The nanobody covers a patch of a phage tail protein from Pseudomonadota that is made mostly of loops, one rich in glycine and another in proline, with strands and helices at its edges. Every structure and binding outcome here comes from computation, and none has been measured.

Target sequence: MGERLRIRLMFEWGGGALWCGNEATLARLSVGPVEDKLPLSTTTRARLSEMTGWHDTALNWDYPPDPGPWEASEYKRFDDAANSLLAVIQKELGAEFEVIYEKL

Starting binder: ELQLVESGGGLVQAGGSLTVSCAASGFGSPYGSAGWSRQAPGKERELVAYIYVNQLDDYEDTVKGRFTISRDNAKNTLYLQMNSLKPEDTAMYYCARISRDFQQEMYWGQGTQVTVSG

In silico complex, binder last:
């Protein structure tokens, strides 16, 4: 039996939320975001897209090194939502995958 | 583990062009938000170009219009095309991963030297 596949829930700027987390997964799914390569429901894919858009509102796009507009409470709301989504993703992917959230 | 190997540096005359590249191997995320930093002797390292997952790019003012960052996901490779080079561009150039809070970057390679004479 091969090594368990690992997926990272990790939000990047400009999109991307799910990424390979070990060499076994990389060999199977390759580099880059993997949302479209996983057997996720339409609802879960839509929520991932929504959260990547929400995450992008945290950056000062006029000058990214400057502080963005989120207050601490918005980081907490986002983190709570991400943890809820993590549970849904783990359930949908099943035991073949281990999904790990990389907090902001 | 993610490994980043920069290459393509060299000696070039002022006004000339050069492309540096960064090959990534491993399961990391160099094709998340990524960029190029440079460090001249006696100066602090500075982020000069960055590219986001949605392929938007941005540049430090001093290189804007002259430098172009790009990425080939199939080859897992990041590029920096440098045109109209000036002696002030002389530096060691590094791949950089841009942190999620944009306040940190990570360097994984040894860099590639670009030297602009004249």
């Amino acid at each position: 039996m091969g090594e368990r596949l690992r997926i990272r829930l990790m939000f990047e700027w400009g999109g991307g939320a799910l990424w390979c987390g070990n060499e076994a997964t990389l060999a199977r799914l390759s580099v880059g975001p993997v949302e479209d390569k996983l057997p996720l429901s339409t609802t879960t894919r839509a929520r991932l897209s929504e959260m990547t858009g929400w995450h992008d509102t945290a950056l000062n796009w006029d000058y990214p090194p400057d502080p963005g507009p989120w207050e601490a409470s918005e980081y907490k709301r986002f983190d709570d939502a991400a943890n809820s989504l993590l549970a849904v993703i783990q359930k949908e992917l099943g035991a073949e995958f281990e999904v790990i959230y990389e907090k902001l | 583990e993610l490994q980043l190997v920069e290459s393509g540096g060299g000696l070039v005359q002022a006004g000339g062009s050069l492309t540096v590249s960064c090959a990534a191997s491993g399961f990391g995320s160099p094709y998340g938000s990524a960029g190029w930093s440079r460090q001249a002797p006696g100066k602090e390292r500075e982020l000069v170009a960055y590219i986001y997952v949605n392929q938007l790019d941005d540049y430090e003012d001093t290189v804007k219009g002259r430098f172009t960052i790009s990425r080939d996901n199939a080859k897992n490779t990041l590029y920096l095309q440098m045109n109209s080079l000036k002696p002030e561009d002389t530096a060691m150039y590094y791949c950089a991963r841009i942190s999620r809070d944009f306040q940190q970057e990570m360097y994984w390679g040894q860099g590639t030297q670009v030297t602009v004479s004249g």

Numbering is sequential along each chain and follows no antibody scheme. Residues belong to the binder unless marked as the target's. Each variant is made from the incumbent, the best design so far, and compared with it.

## Variant 1

Is the variant with G28→Q and V53→K predicted to bind the target more strongly?

Prediction: No, it appears to bind more weakly. In CDR2, V53 rests against target E12, G14, G15 and W19 and pairs its backbone with that of target W13. G28, in CDR1, only grazes target R8. The variant cannot be placed reliably, and neither change can be singled out.

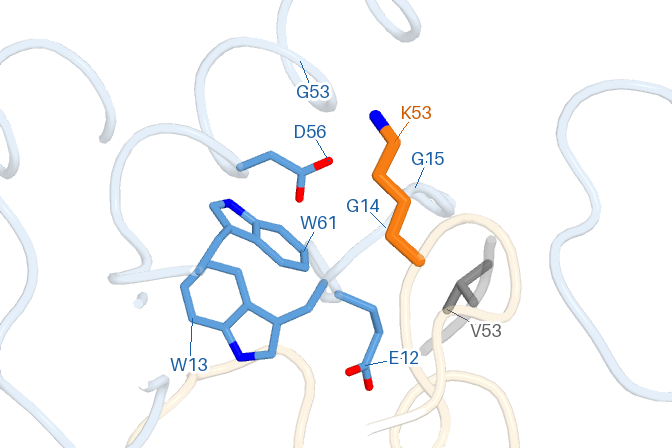
V53→K laid onto the incumbent's pose, with the old side chain gray, the new one orange, and target residues, including E12, W13 and G14, blue. Dashes in these pictures mark polar contacts in a single prediction; only those that persist from model to model count as bonds in the text.

## Variant 2

Could V53→D weaken the interaction?

Prediction: Yes, it likely does. No dependable pose emerges. Valine's nonpolar site lies beside target E12, so aspartate would plausibly suffer both from shedding water and from facing a like charge.

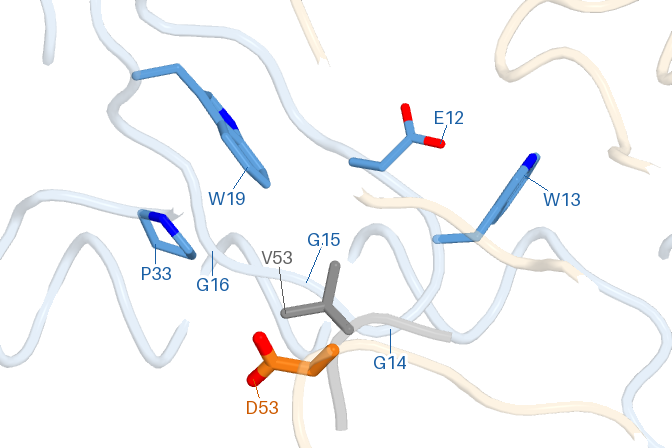
V53→D with target E12, W13, G15 and W19.

## Variant 3

Does the V53→R variant bind more tightly than the incumbent?

Prediction: No; modelled binding is weaker. Arginine might seem a partner for target E12, yet its placement is uncertain. With both charges faring poorly, valine's compact, nonpolar shape is probably what suits this site.

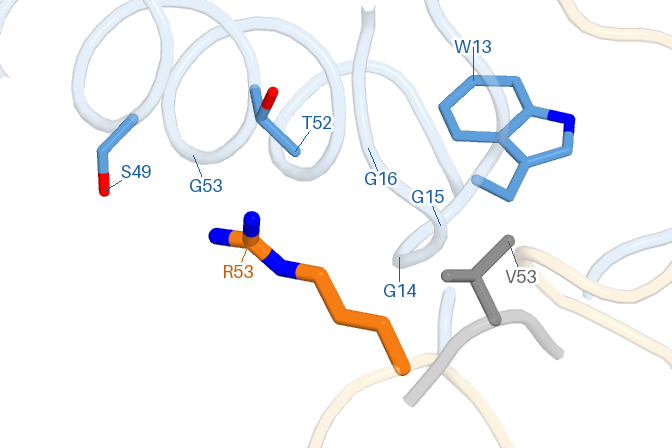
V53→R with target W13, G14, G15 and G16.

## Variant 4

How does G26→Y with V53→H look for binding?

Prediction: Poor; computed binding deteriorates. G26, in CDR1, only brushes target L26, and the new contacts are unresolved. Histidine may fit valine's site badly, though the added tyrosine could also contribute.

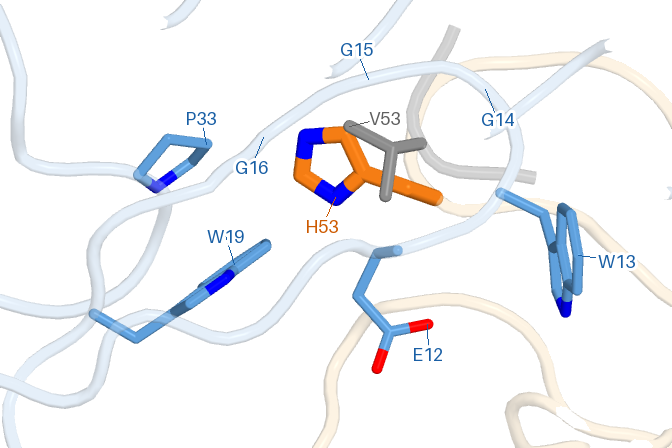
V53→H with target E12, W13, G15 and W19.

## Variant 5

Would F27→T with R100→Y improve, impair or maintain binding?

Prediction: It likely impairs binding. In CDR1, F27 lies against target G21 and N22. In CDR3, R100 contacts target M10, F11 and L104 and forms a salt bridge with target E102. The variant has no trustworthy pose; losing either the phenyl ring or the charge could be responsible.

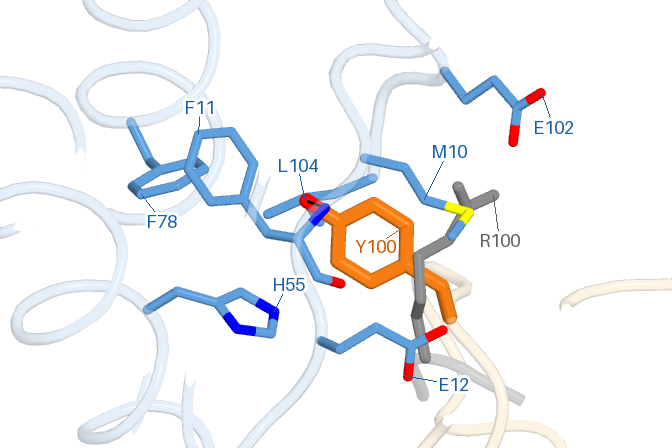
R100→Y with target M10, F11, E102 and L104.

## Variant 6

Is the N54→H variant predicted to bind more strongly?

Prediction: No, it appears weaker. N54, in CDR2, sits against target G14, and their backbones hydrogen-bond. Histidine could make the same bond, but its ring may hinder so close an approach. The variant's structure is too uncertain to tell.

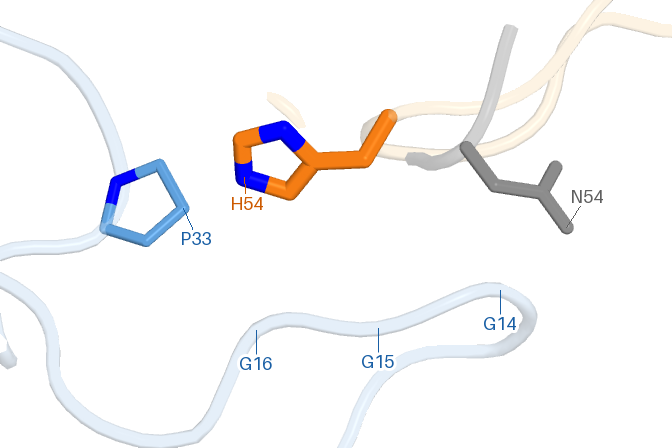
N54→H with target G14, G15, G16 and P33.

## Variant 7

Could G28→D with R100→N weaken the interaction?

Prediction: Unlikely; the pair is expected to strengthen it greatly, and both changes are carried forward. D28, like the glycine, only grazes target R8. N100 gives up arginine's salt bridge with target E102, but hydrogen-bonds to the backbone of target F11, bonds through its own backbone to target H55, and rests against target W13 and L104.

The binder also shifts. F27 reaches target E23, framework L47 meets target P65, and the I98 backbone bonds to target W13. S33 loses its hydrogen bonds to target E12 and W13, while R97 escapes the like charge of target R8. A short, neutral amide may permit this reseating, but neither change is tested alone.

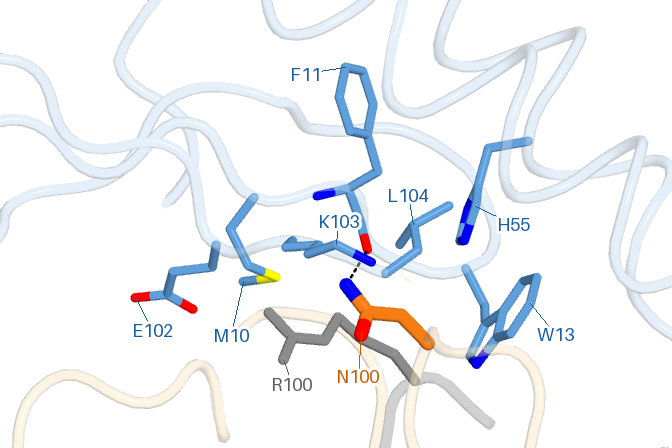
R100→N with target F11, W13, H55, E102 and L104.

## Variant 8

Does the F102→G variant bind more tightly than the incumbent?

Prediction: Yes, modelled binding is far tighter, and this variant becomes the incumbent. In the shifted pose, F102 of CDR3 lies against target A72 and Y75. Glycine trades that packing for a backbone-to-backbone hydrogen bond with target G68.

I98 now settles against target W13 and P65, and the S33 backbone regains target E12. In exchange, N100 leaves target W13, and Q104 loses its bonds to target A58 and Y75. Removing the ring probably lets CDR3 bend and seat more closely.

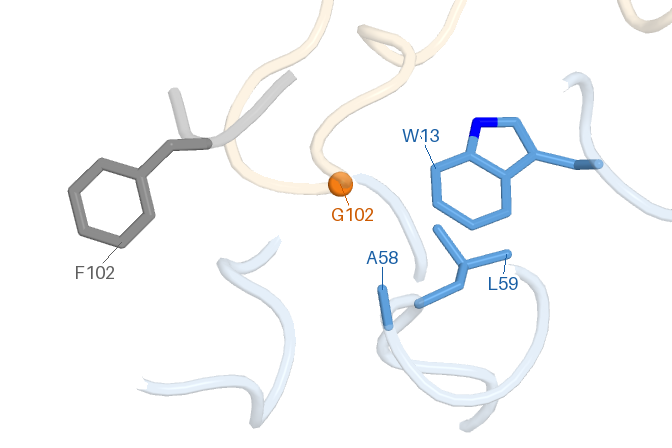
F102→G, with the old binder laid onto the new pose, beside target W13, A58 and L59.

## Variant 9

How does F27→Q with D101→Q look for binding?

Prediction: Poor; computed binding declines. Where F27 rests on target N22, glutamine only skims the surface. In CDR3, Q101 keeps aspartate's contacts with target Y75 but loses target L104. The bonds from G102 and Q103 to target G68 also disappear, and new contacts with target P64 apparently do not compensate.

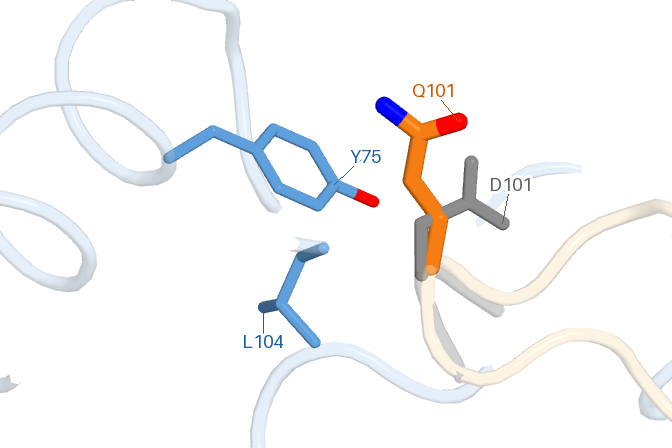
D101→Q with target Y75 and L104.

## Variant 10

Would S99→Y with Q103→I improve, impair or maintain binding?

Prediction: It likely impairs binding severely. In CDR3, the S99 backbone bonds to target W13, while Q103 lies on target P67 and hydrogen-bonds to target G68 and Y75. No reliable pose results. Isoleucine's side chain cannot make those bonds, and tyrosine may crowd the loop.

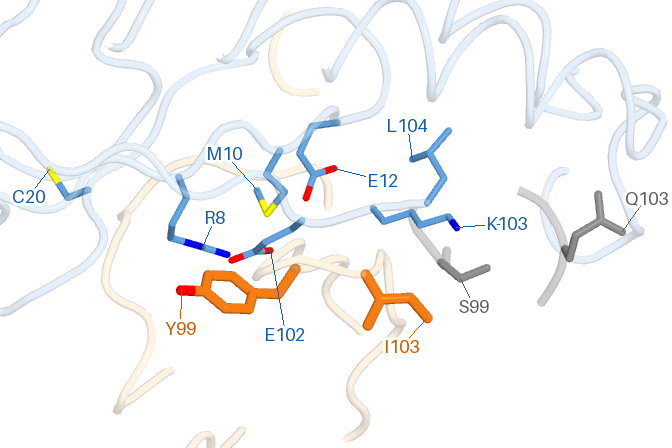
S99→Y and Q103→I laid onto the incumbent's pose, with target R8, M10, E12 and L104.

## Variant 11

Is the Y31→F variant predicted to bind more strongly?

Prediction: No, it appears comparable, so the incumbent stays. Y31, in CDR1, scarcely reaches target W19, and phenylalanine makes no lasting contact. The hydroxyl seems to contribute little.

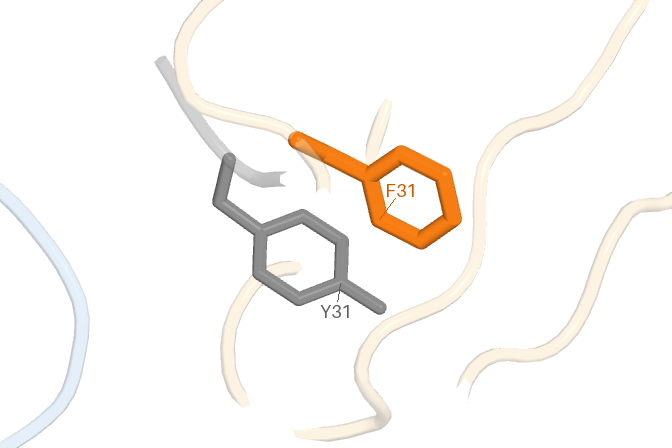
Y31→F, with no target residue close enough to draw.

## Variant 12

Could V53→G with G102→L weaken the interaction?

Prediction: Yes, it likely weakens it greatly. The first change removes the side chain nestled against target E12, W13, G15 and W19; the second adds bulk where the backbone meets target G68. Either could hurt, and the uncertain pose cannot separate them.

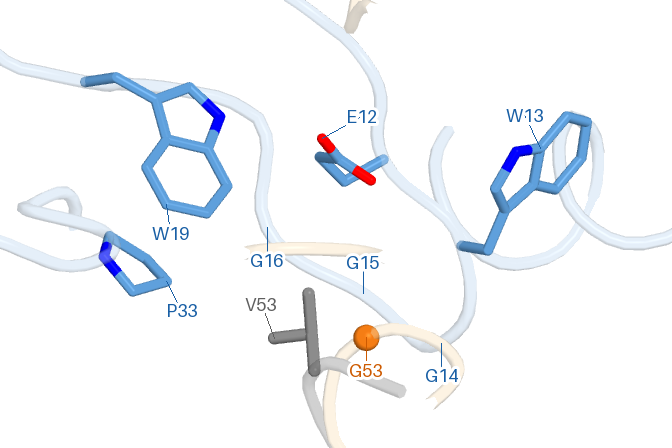
V53→G laid onto the incumbent's pose, with target E12, W13, G15 and W19.

## Variant 13

Does the G102→I variant bind more tightly than the incumbent?

Prediction: No; modelled binding is weaker. Isoleucine touches target A72 and Y75, as phenylalanine did, in place of the bond to target G68. I98 loses its packing against target W13 and P65, and S99 its bond to target W13. Despite some gains elsewhere, bulk here seems to hold CDR3 out of its preferred seat.

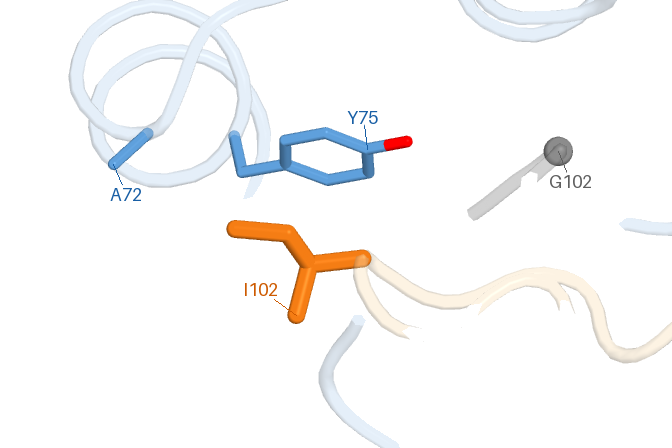
G102→I, with the old binder laid onto the new pose, beside target A72 and Y75.

## Variant 14

How does Q103→D look for binding?

Prediction: Poor; binding is expected to deteriorate. Glutamine's packing and hydrogen bonds with target P67, G68 and Y75 dwindle to glancing contact, and neighbouring G102 loses its bond to target G68. Aspartate is shorter and lacks a side-chain hydrogen-bond donor, which probably explains the loss.

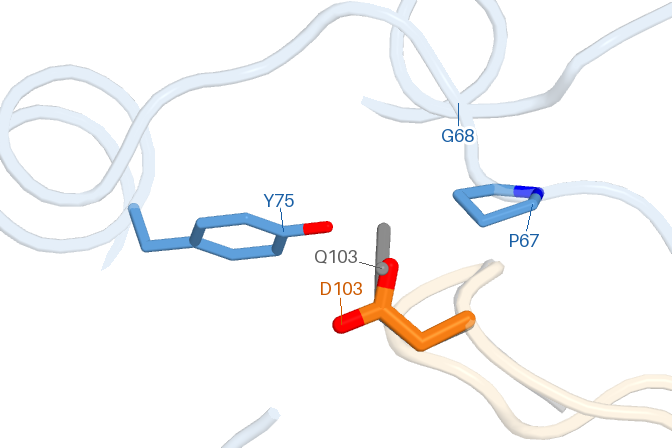
Q103→D with target P67, G68 and Y75.

## Variant 15

Would N100→K with Q103→D improve, impair or maintain binding?

Prediction: It likely impairs binding sharply. No convincing pose is found. The drop exceeds that of Q103→D alone, suggesting an added cost from lysine, whose long, charged side chain may disturb the bonds N100 makes with target F11 and H55.

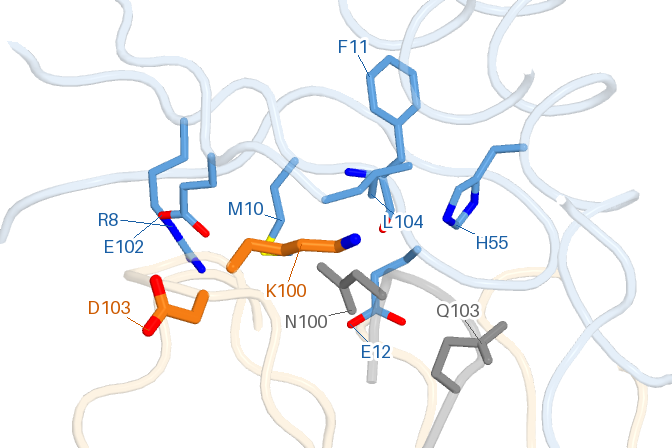
N100→K and Q103→D laid onto the incumbent's pose, with target F11, E12, H55 and L104.

## Variant 16

Is the S33→A variant predicted to bind more strongly?

Prediction: No, it appears comparable and is not kept. In CDR1, alanine loses serine's side-chain hydrogen bond to target E12 but retains the backbone bond to it and the packing against target W13. The hydroxyl therefore looks dispensable.

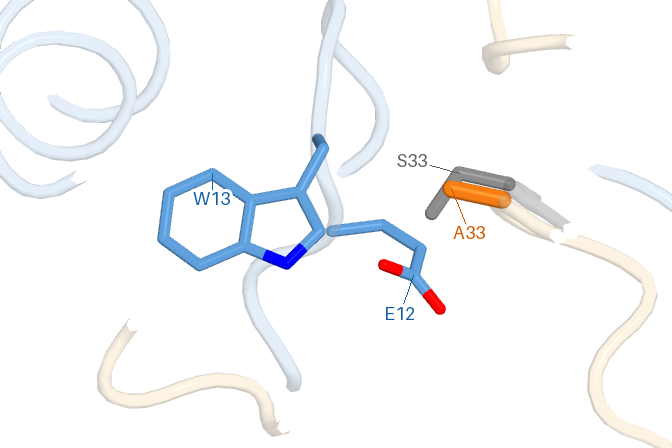
S33→A with target E12 and W13.

## Variant 17

Could S33→P with Y50→F weaken the interaction?

Prediction: Yes, the expected loss is large. The variant's placement is unresolved. Proline lacks the backbone NH that S33 presumably offers target E12, whereas Y50, in CDR2, only brushes target W13. Proline is the likelier cause, though it is not tested alone.

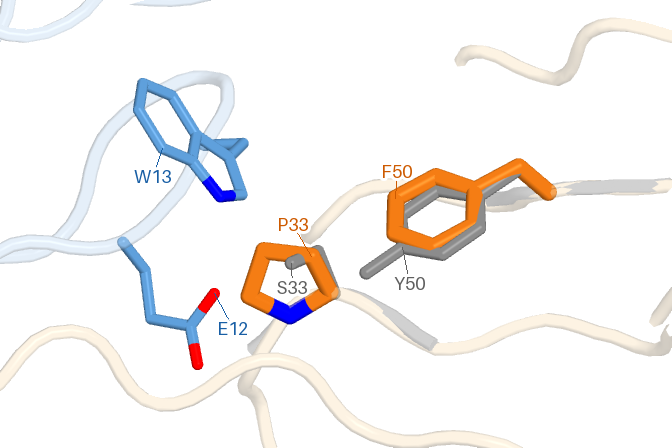
S33→P and Y50→F laid onto the incumbent's pose, with target E12 and W13.

## Variant 18

Does the variant with Y52→T and I98→F bind more tightly than the incumbent?

Prediction: No; modelled binding is far weaker. Y52 in CDR2 and I98 in CDR3 both press against target W13, and neither replacement does. T52 keeps only target W61, and F98 only target P64. Although P30 and Y50 gain contacts, V53 and N54 lose their backbone bonds to target W13 and G14. Together the changes seem to undo the fit around target W13.

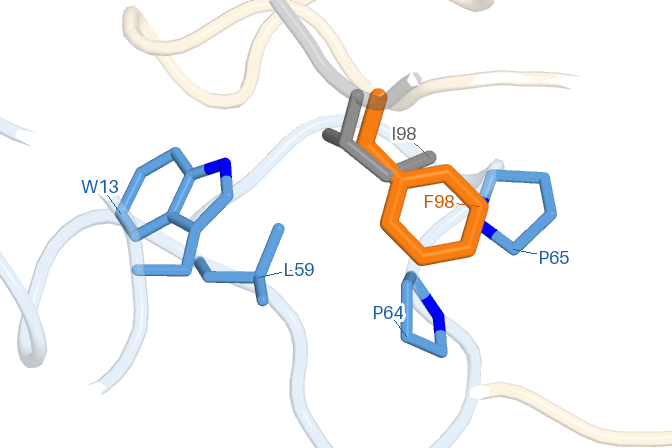
I98→F with target W13, L59, P64 and P65.

## Variant 19

How does Y31→F with I98→F look for binding?

Prediction: Very poor; computed binding falls steeply. Because Y31→F alone is neutral, I98→F is the probable cause. There is no dependable pose to inspect, but a rigid ring may not fit where isoleucine lodges among target W13, P64 and P65.

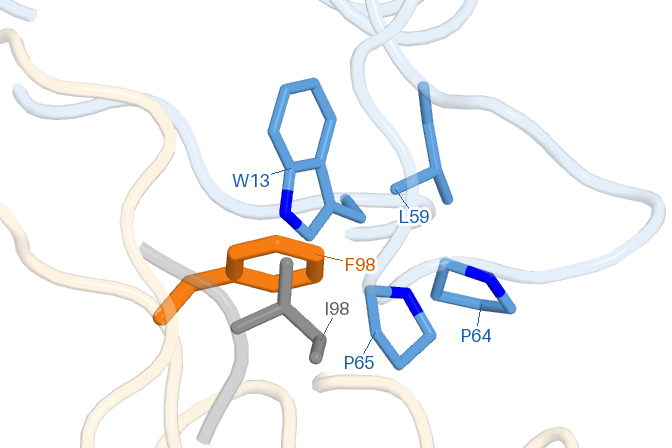
I98→F with target W13, L59, P64 and P65.

## What the target wants

The design with the best predicted binding is variant 8, which carries G28→D, R100→N and F102→G. It ranks far above the start, and its interface is modelled with confidence.

Final binder: ELQLVESGGGLVQAGGSLTVSCAASGFDSPYGSAGWSRQAPGKERELVAYIYVNQLDDYEDTVKGRFTISRDNAKNTLYLQMNSLKPEDTAMYYCARISNDGQQEMYWGQGTQVTVSG

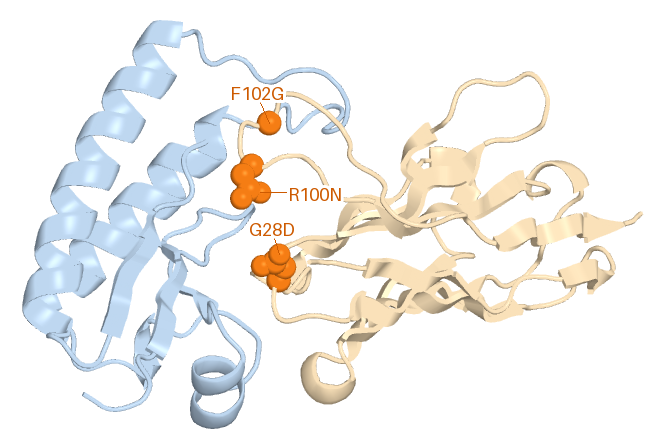
The whole final complex, with the target pale blue, the binder pale orange, and side chains that differ from the start as orange spheres.

The predictions favor a binder that surrounds target W13 with closely fitting side chains and hydrogen-bonds to the nearby backbone. In CDR2, that means compact, nonpolar valine at 53 and asparagine at 54, probably helped by aromatic Y52. In CDR1, serine and alanine serve about equally at 33.

In CDR3, they favor branched, aliphatic I98 against target W13, P64 and P65, glycine at 102 to approach target G68, and glutamine's long amide at 103. R97 keeps its salt bridge with target E12. A short amide appears to suit 100, although its gain cannot be separated from that of D28.

The predictions argue against charge at 53, histidine at 54, phenylalanine at 98, bulk at 102 and aspartate at 103. Paired changes also cast doubt on proline at 33, tyrosine at 99 and lysine at 100. On this loop-rich surface, letting the backbones meet appears to be worth more than adding larger side chains.